# Fitting a minibinder to a CdiI immunity protein domain

The surface this binder covers combines a helix rich in charged side chains with a neighbouring loop and strands that expose nonpolar ones. It belongs to the target, a CdiI immunity protein domain-containing protein from Promicromonospora.

Target sequence: MTALIAFGSDRVQDDYVNSSWWFDFLERHVEPEAGELRRVLDENVSVIGVNFSTMTAEERTVVADWLADAIGADIAASLLTGQSLEHLTDLREKLVVVASREDQGS

Starting binder, 87 residues: GKISKLDVQKLFSGYDDYGAAEIRNGKYLAVGYKVEGNKVIVRLLIVNENAEILAEKTVTIDNIKNKSEADILKIIMEEAQEFVKSQ

The two are predicted to dock like this:
């Protein structure tokens, strides 16, 4: 079964991840402490995935940056569980584009 | 404390896929869905560490033969987002 990463952009193609990996990913990376980051993640990152089209520009940057960093940590730790390294690397690159706001046209 | 994976499984007996993630200390958003004919039935829950239900919402997505998997998942995510905001 899959979770969806929907970018809401013509420049960045939507992606899918293995739902088992995604659940473990959220458990590993979502921290218990309160704060603005945690609030943004709670509102925008779900067990079914992420839809960037419903976010403000600022929220898109915060969420994409967090996801890219967390995926990078999983890659470095070889926590791939049903995901190929190539796939997670490509997904991370898409998230970097969104975090830098290069996914939006002029 | 983390919620037991077995407890989450029990919340979604008969569902096709499900999962839970912590949204606040000791509170979890749990989401499951199942396909029944031309419909998807979505169960949204806020639960505590012991899987006790604090809030519940059921959403039906109709006419799924005319929707892509991505469309259905986006609807589920939007419903989950609104549910959490309402809590």

Nothing here is measured in a laboratory: structures and binding outcomes alike are computed predictions. Each step makes one or more substitutions in the working design, the best binder so far, and is judged against it.

## Step 1: A21G

Q: What happens when A21G removes a methyl group from the binder's first strand?

A: The modelled interaction is about as strong as before. Ala21 only grazes target Leu26 and Val47, so there may be little to lose, although the glycine variant cannot be placed reliably on the target. Alanine stays.

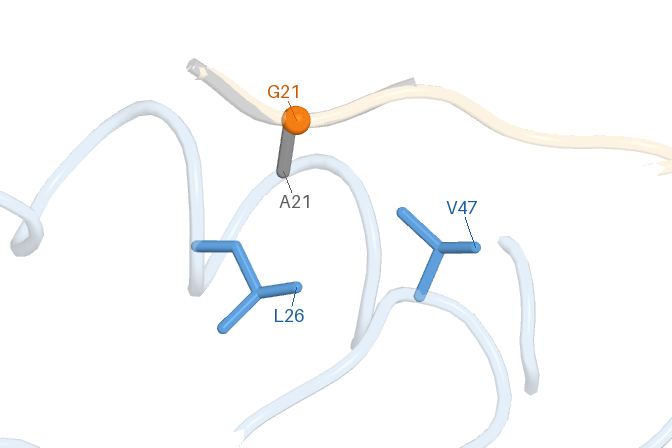
A21G, overlaid on the earlier pose near target Leu26 and Val47, with the old side chain gray, the new orange and target residues blue. Here and below, any dashes link polar atoms that lie close in one sampled model; the text goes by what most predictions agree on, which may be fewer bonds.

## Step 2: A70F

Q: How does an aromatic ring fare in the binder's second helix, with A70F?

A: It weakens the modelled interaction and is dropped. Ala70 lies at the fringe of target Leu4 and Tyr16. A rigid ring may be hard to accommodate there, but the variant's pose is too uncertain to confirm that.

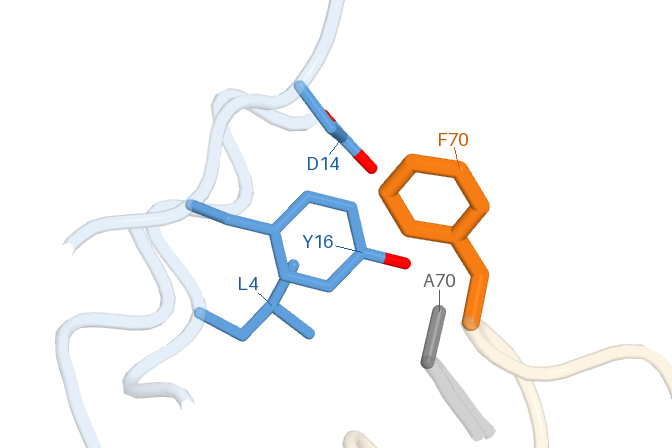
A70F beside target Leu4, Asp14 and Tyr16.

## Step 3: G19D, E22L, E69D and A70S

Q: What follows from G19D and E22L in the first strand, together with E69D and A70S in the second helix?

A: The modelled interaction gets weaker, and none is kept. The original residues make only glancing contacts, such as Gly19 with target Phe23 and Val47. A charge might be unwelcome beside those nonpolar groups, but without a dependable pose or separate tests, the cause stays open.

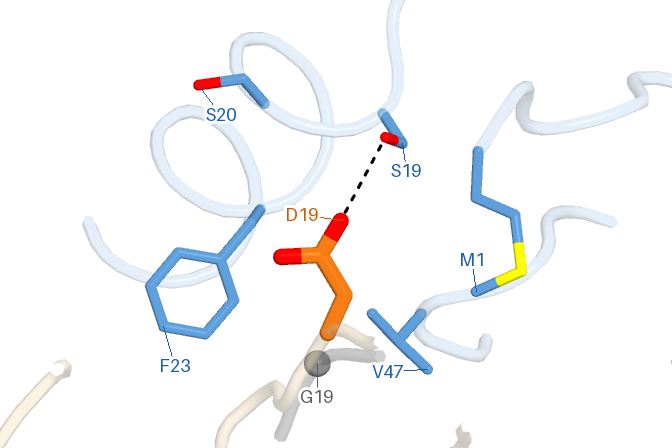
G19D near target Met1, Phe23 and Val47.

## Step 4: M77I

Q: Does trading one nonpolar side chain for another in the second helix, M77I, matter?

A: Yes, the modelled interaction becomes much stronger, and Ile77 enters the working design. Like methionine, it rests against target Leu4, Ile48, Gly49, Val50 and Asn51. Elsewhere, binder Lys74, Glu78 and Val84 gain packing against target Ala6, Thr54 and Glu43, respectively, while binder Lys5 loses its salt bridge to target Asp24. Isoleucine branches close to the backbone and is less flexible, which may seat the helix more snugly on this largely nonpolar patch.

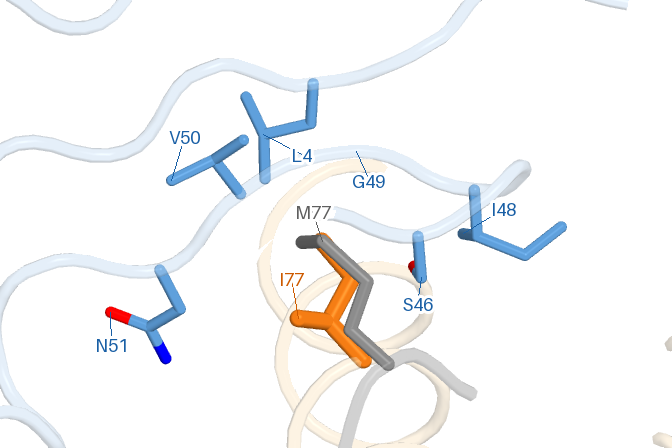
M77I against target Leu4, Ile48, Gly49, Val50 and Asn51.

## Step 5: A20V, I23K, R24L and I77M

Q: What if A20V, I23K and R24L in the first strand accompany the reversal I77M?

A: The result is a weaker modelled interaction, so the set is discarded. Lys23 adds hydrogen bonds to target Arg38, Asp42 and Val45, while positions 20 and 24 remain marginal. However, binder Val31, Lys74 and Gln81 lose their respective contacts with target Ile48, Ala6 and Asn44. Step 4 makes methionine a likely contributor, though the others may share the cost.

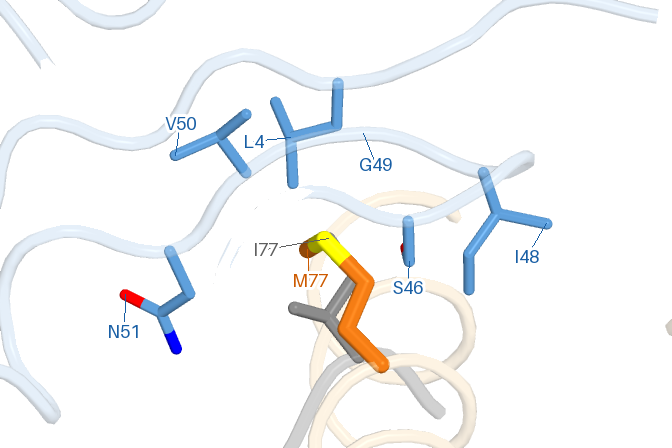
I77M with target Leu4, Ile48 and Asn51.

## Step 6: E22L, I23R, I77Q and E78K

Q: How do E22L and I23R in the first strand combine with I77Q and E78K in the second helix?

A: Together they weaken the modelled interaction and are left behind. Leu22 meets target Val30, and Arg23 still lies against target Asp42. Gln77 hydrogen-bonds to the backbone of target Leu4 and Ile48 but gives up Gly49 and Val50, and position 78 lets go of target Thr54. The new hydrogen bonds may not repay the lost packing, since polar groups must shed water to form them.

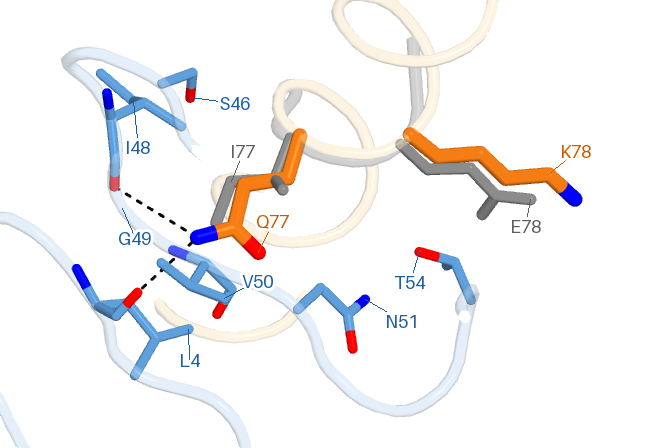
I77Q and E78K near target Leu4, Ile48, Asn51 and Thr54.

## Step 7: I77F

Q: What does a larger nonpolar side chain, I77F, do at this helix position?

A: The modelled interaction gets much weaker, so isoleucine remains. Its packing on target Leu4 and Ile48 through Asn51 gives way to a complex with no trustworthy arrangement. The patch may be too tight for a ring.

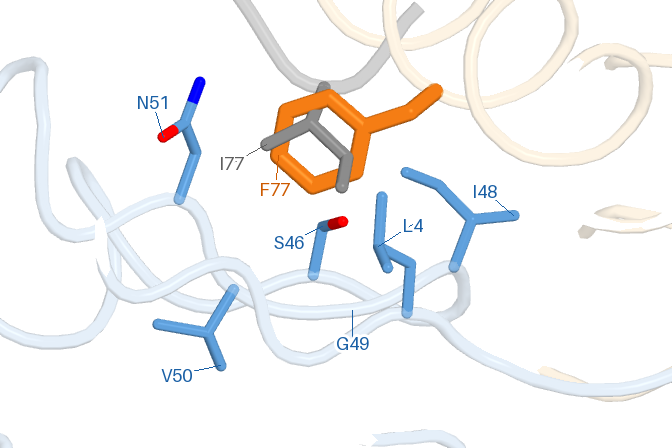
I77F beside target Leu4, Ile48, Gly49 and Val50.

## Step 8: N48T

Q: Does N48T, in a binder loop, make a difference?

A: The modelled interaction is essentially unchanged. Neither side chain keeps in touch with the target, which probably explains the indifference. The binder retains Asn48.

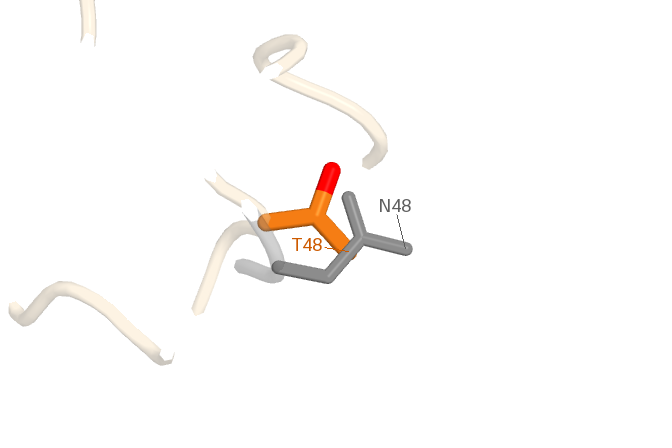
N48T, with no target residue close enough to draw.

## Step 9: Q81N

Q: What comes of shortening an amide side chain in the second helix with Q81N?

A: A large strengthening of the modelled interaction follows, and Asn81 is carried forward. Gln81 hydrogen-bonds to target Asn44 and Thr54, whereas Asn81 nestles against target Glu43 and Asn44. Binder Ile23 gains a backbone hydrogen bond to target Arg38, binder Arg24 a salt bridge to target Glu43, and binder Val84 contact with target Asp42, although Ile77 leaves target Asn51. The shorter side chain plausibly lets the binder settle closer to the charged helix.

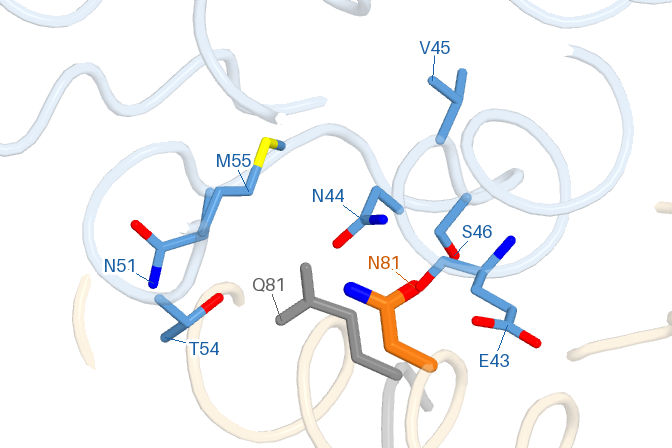
Q81N among target Glu43, Asn44 and Thr54.

## Step 10: E22Q, A70P, V84A and K85A

Q: What is the effect of E22Q in the first strand with A70P, V84A and K85A in the second helix?

A: The modelled interaction weakens sharply, and all are rejected. The alanines lose the packing of Val84 on target Asp42 and Glu43, and of Lys85 on that same glutamate. Binder Arg24 also loses its bonds to both acids, and position 22 its faint contacts. Pro70 still brushes target Leu4 and Tyr16 but could strain the helix, so the blame cannot be assigned to one substitution.

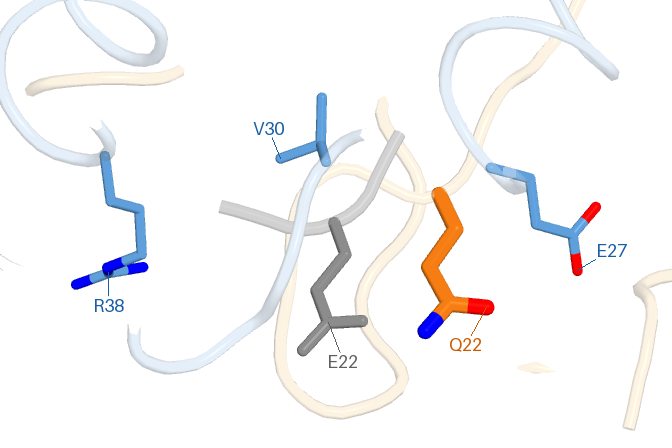
E22Q near target Glu27, Val30 and Arg38.

## Step 11: D17E

Q: How does the design respond when D17E lengthens an acidic side chain in the first strand?

A: Its modelled interaction gets stronger, and Glu17 is adopted. Both versions lie against target Met1. Extra reach might ease that fit, but the contacts themselves do not explain the gain.

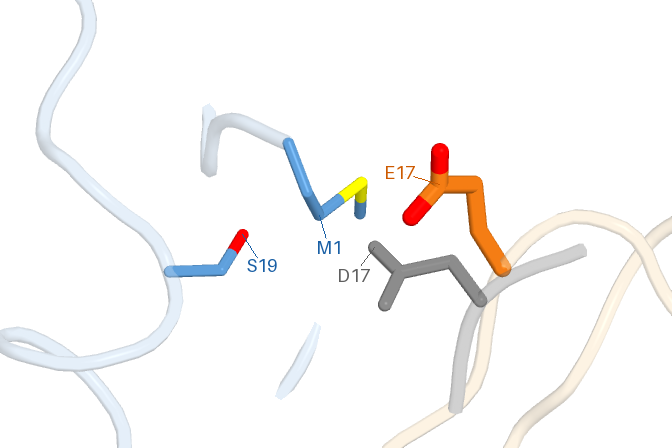
D17E with target Met1 and Ser19.

## Step 12: K74Y

Q: What happens when K74Y replaces a flexible, charged side chain in the second helix with an aromatic one?

A: The modelled interaction is far weaker, so Lys74 stays. Lysine lies along target Leu4 and forms a salt bridge with target Asp14. Tyrosine merely skims target Leu4 and Asn51, and binder Glu22 parts from target Val30. Lost packing, lost charge or awkward bulk could each be responsible.

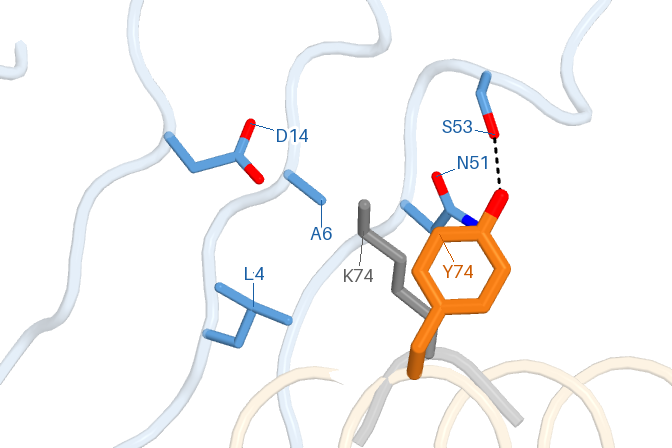
K74Y near target Leu4, Asp14 and Asn51.

## Step 13: I3L, S4T, L29A and K85R

Q: Where do I3L and S4T in the opening loop, L29A in the second strand and K85R in the second helix lead?

A: They strengthen the modelled interaction, and all four join the working design. Positions 3 and 4 have no lasting target contact, and Ala29 gives up a light touch on target Ser46 and Val47. Arg85 keeps lysine's packing on target Glu43 and adds hydrogen bonds to that residue's backbone and to target Asn44. Binder Lys5 also regains its salt bridge to target Asp24. Arginine's several hydrogen-bond donors offer a plausible explanation, but K85R is not tested alone.

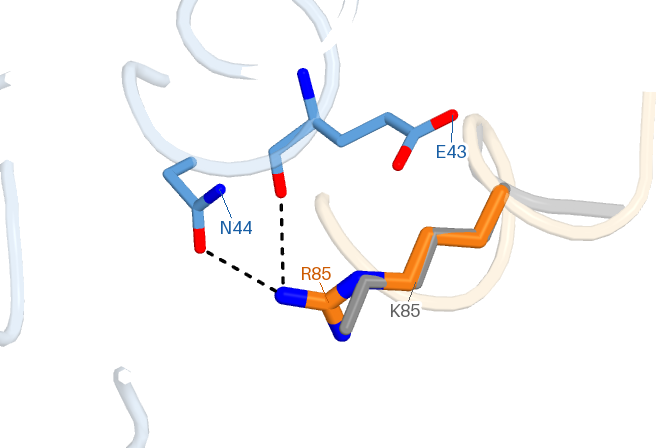
K85R beside target Glu43 and Asn44.

## Step 14: I23W, R24Y, E78T and R85Y

Q: How do I23W and R24Y in the first strand fare alongside E78T and R85Y in the second helix?

A: The modelled interaction becomes much weaker, and the set is dropped. Tyr24 loses arginine's salt bridges to target Asp42 and Glu43, and Tyr85 loses the hydrogen bonds to target Glu43 and Asn44. Trp23 keeps its backbone bond to target Arg38 but leaves Asp42, while Thr78 falls short of target Thr54. Aromatic rings seem poor replacements for arginine on this acidic surface, though the individual effects are not separated.

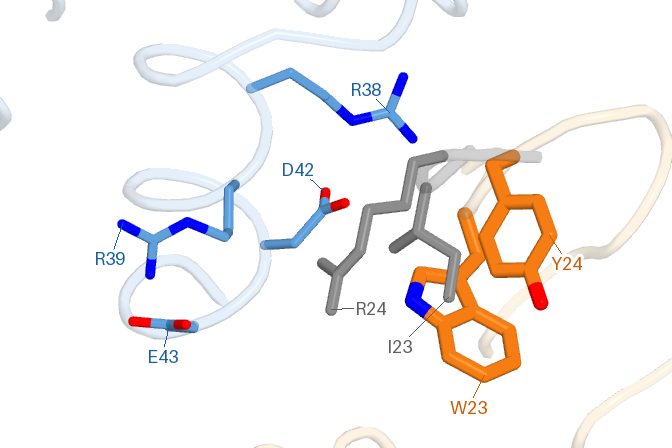
R24Y and I23W facing target Arg38, Asp42 and Glu43.

## Step 15: K74L

Q: What does K74L, an uncharged aliphatic substitution in the second helix, do?

A: The modelled interaction holds about level, and lysine is retained. In this working design, Lys74 contacts target Leu4 without the earlier salt bridge. Leucine preserves that packing and adds target Asn51. This suggests that tyrosine's problem in step 12 is shape more than missing charge.

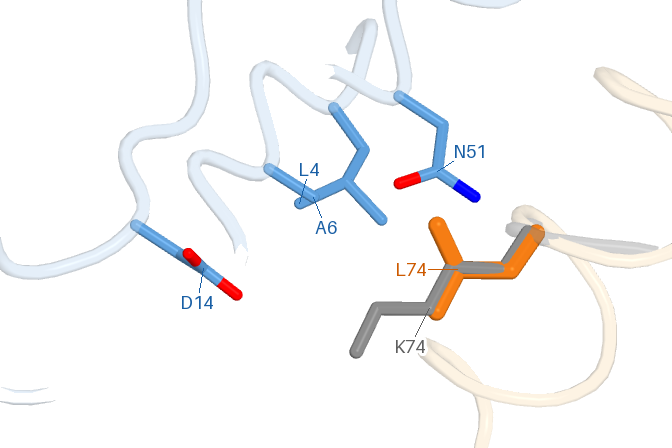
K74L with target Leu4, Asp14 and Asn51.

## Step 16: E22Q

Q: What happens when E22Q alone removes a charge from the first strand?

A: There is no appreciable change in the modelled interaction, and Glu22 stays. Glutamine keeps the contact with target Val30 but loses the salt bridge to target Arg38. That bridge apparently contributes little, perhaps because water competes for both charges.

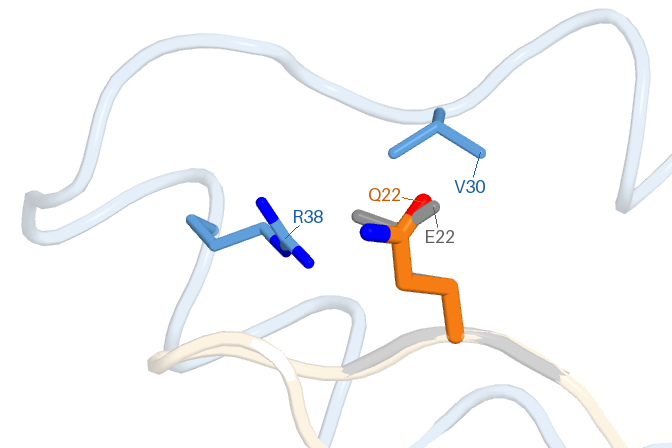
E22Q beside target Val30 and Arg38.

## Step 17: I77L

Q: Does moving a side-chain branch, with I77L in the second helix, matter?

A: It does: the modelled interaction gets weaker, so Ile77 is kept. Both isomers touch target Ile48, Gly49 and Val50, but with leucine, binder Val31 and Tyr33 lose their hold on target Ile48. The branch position may govern how the neighbouring strand meets the target.

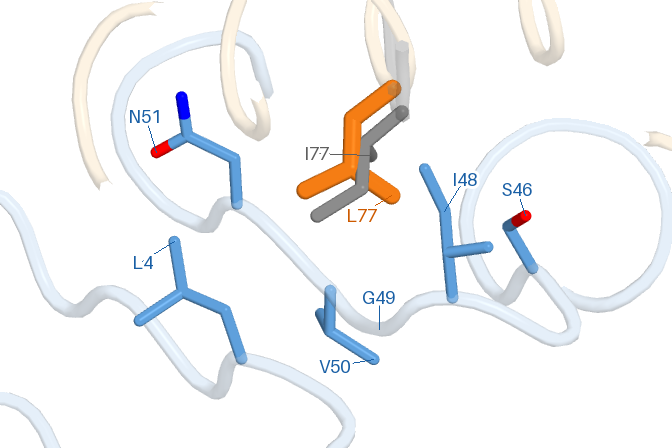
I77L against target Ile48, Gly49 and Val50.

## Step 18: A70E

Q: How is a negative charge received in the second helix, with A70E?

A: The modelled interaction stays much the same, and alanine remains. Where Ala70 hardly reaches target Leu4 and Tyr16, glutamate presses against target Leu4 and Asp14. Repulsion between the two acids may cancel the benefit of the added packing.

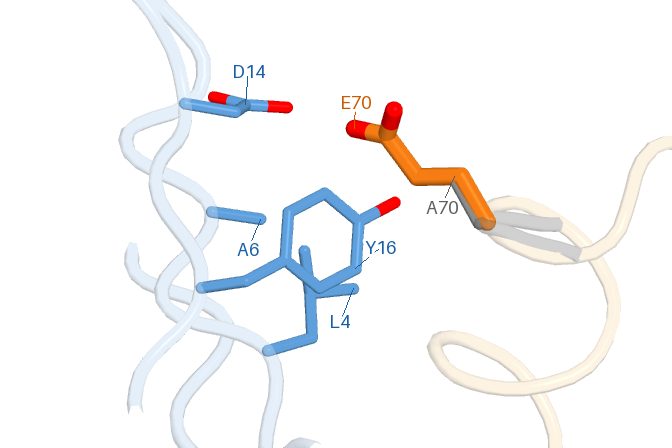
A70E near target Leu4, Asp14 and Tyr16.

## The resulting design

The best design is the one from step 13, carrying I3L, S4T, D17E, L29A, M77I, Q81N and K85R. Its modelled interaction is much stronger than the starting binder's, and its interface is predicted with confidence.

Final sequence: GKLTKLDVQKLFSGYDEYGAAEIRNGKYAAVGYKVEGNKVIVRLLIVNENAEILAEKTVTIDNIKNKSEADILKIIIEEANEFVRSQ

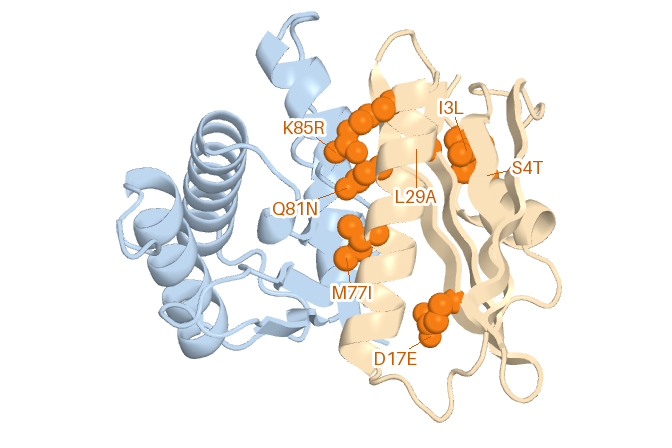
The final complex, with the target pale blue, the binder pale orange and side chains that differ from the start as orange spheres.

## What this target wants

On the nonpolar patch around target Ile48, Gly49 and Val50, the predictions favor isoleucine at binder position 77, supported by binder Val31, Tyr33 and Ile76. Methionine, leucine and especially phenylalanine do less well there. Against target Leu4, binder position 74 accepts lysine or leucine, and beside target Met1, position 17 prefers glutamate to aspartate.

Along target Asp42, Glu43 and Asn44, the predictions favor a short amide at binder position 81. The best design surrounds it with Ile23 and Val84 for packing and with Arg24 and Arg85 for salt bridges and hydrogen bonds, though the evidence for those four comes from combined substitutions.

The predictions argue against aromatic rings at binder positions 70, 74 and 77, and against combinations that strip contacts from the target's acidic helix. The largest predicted gains come from small adjustments of shape that preserve a side chain's chemistry.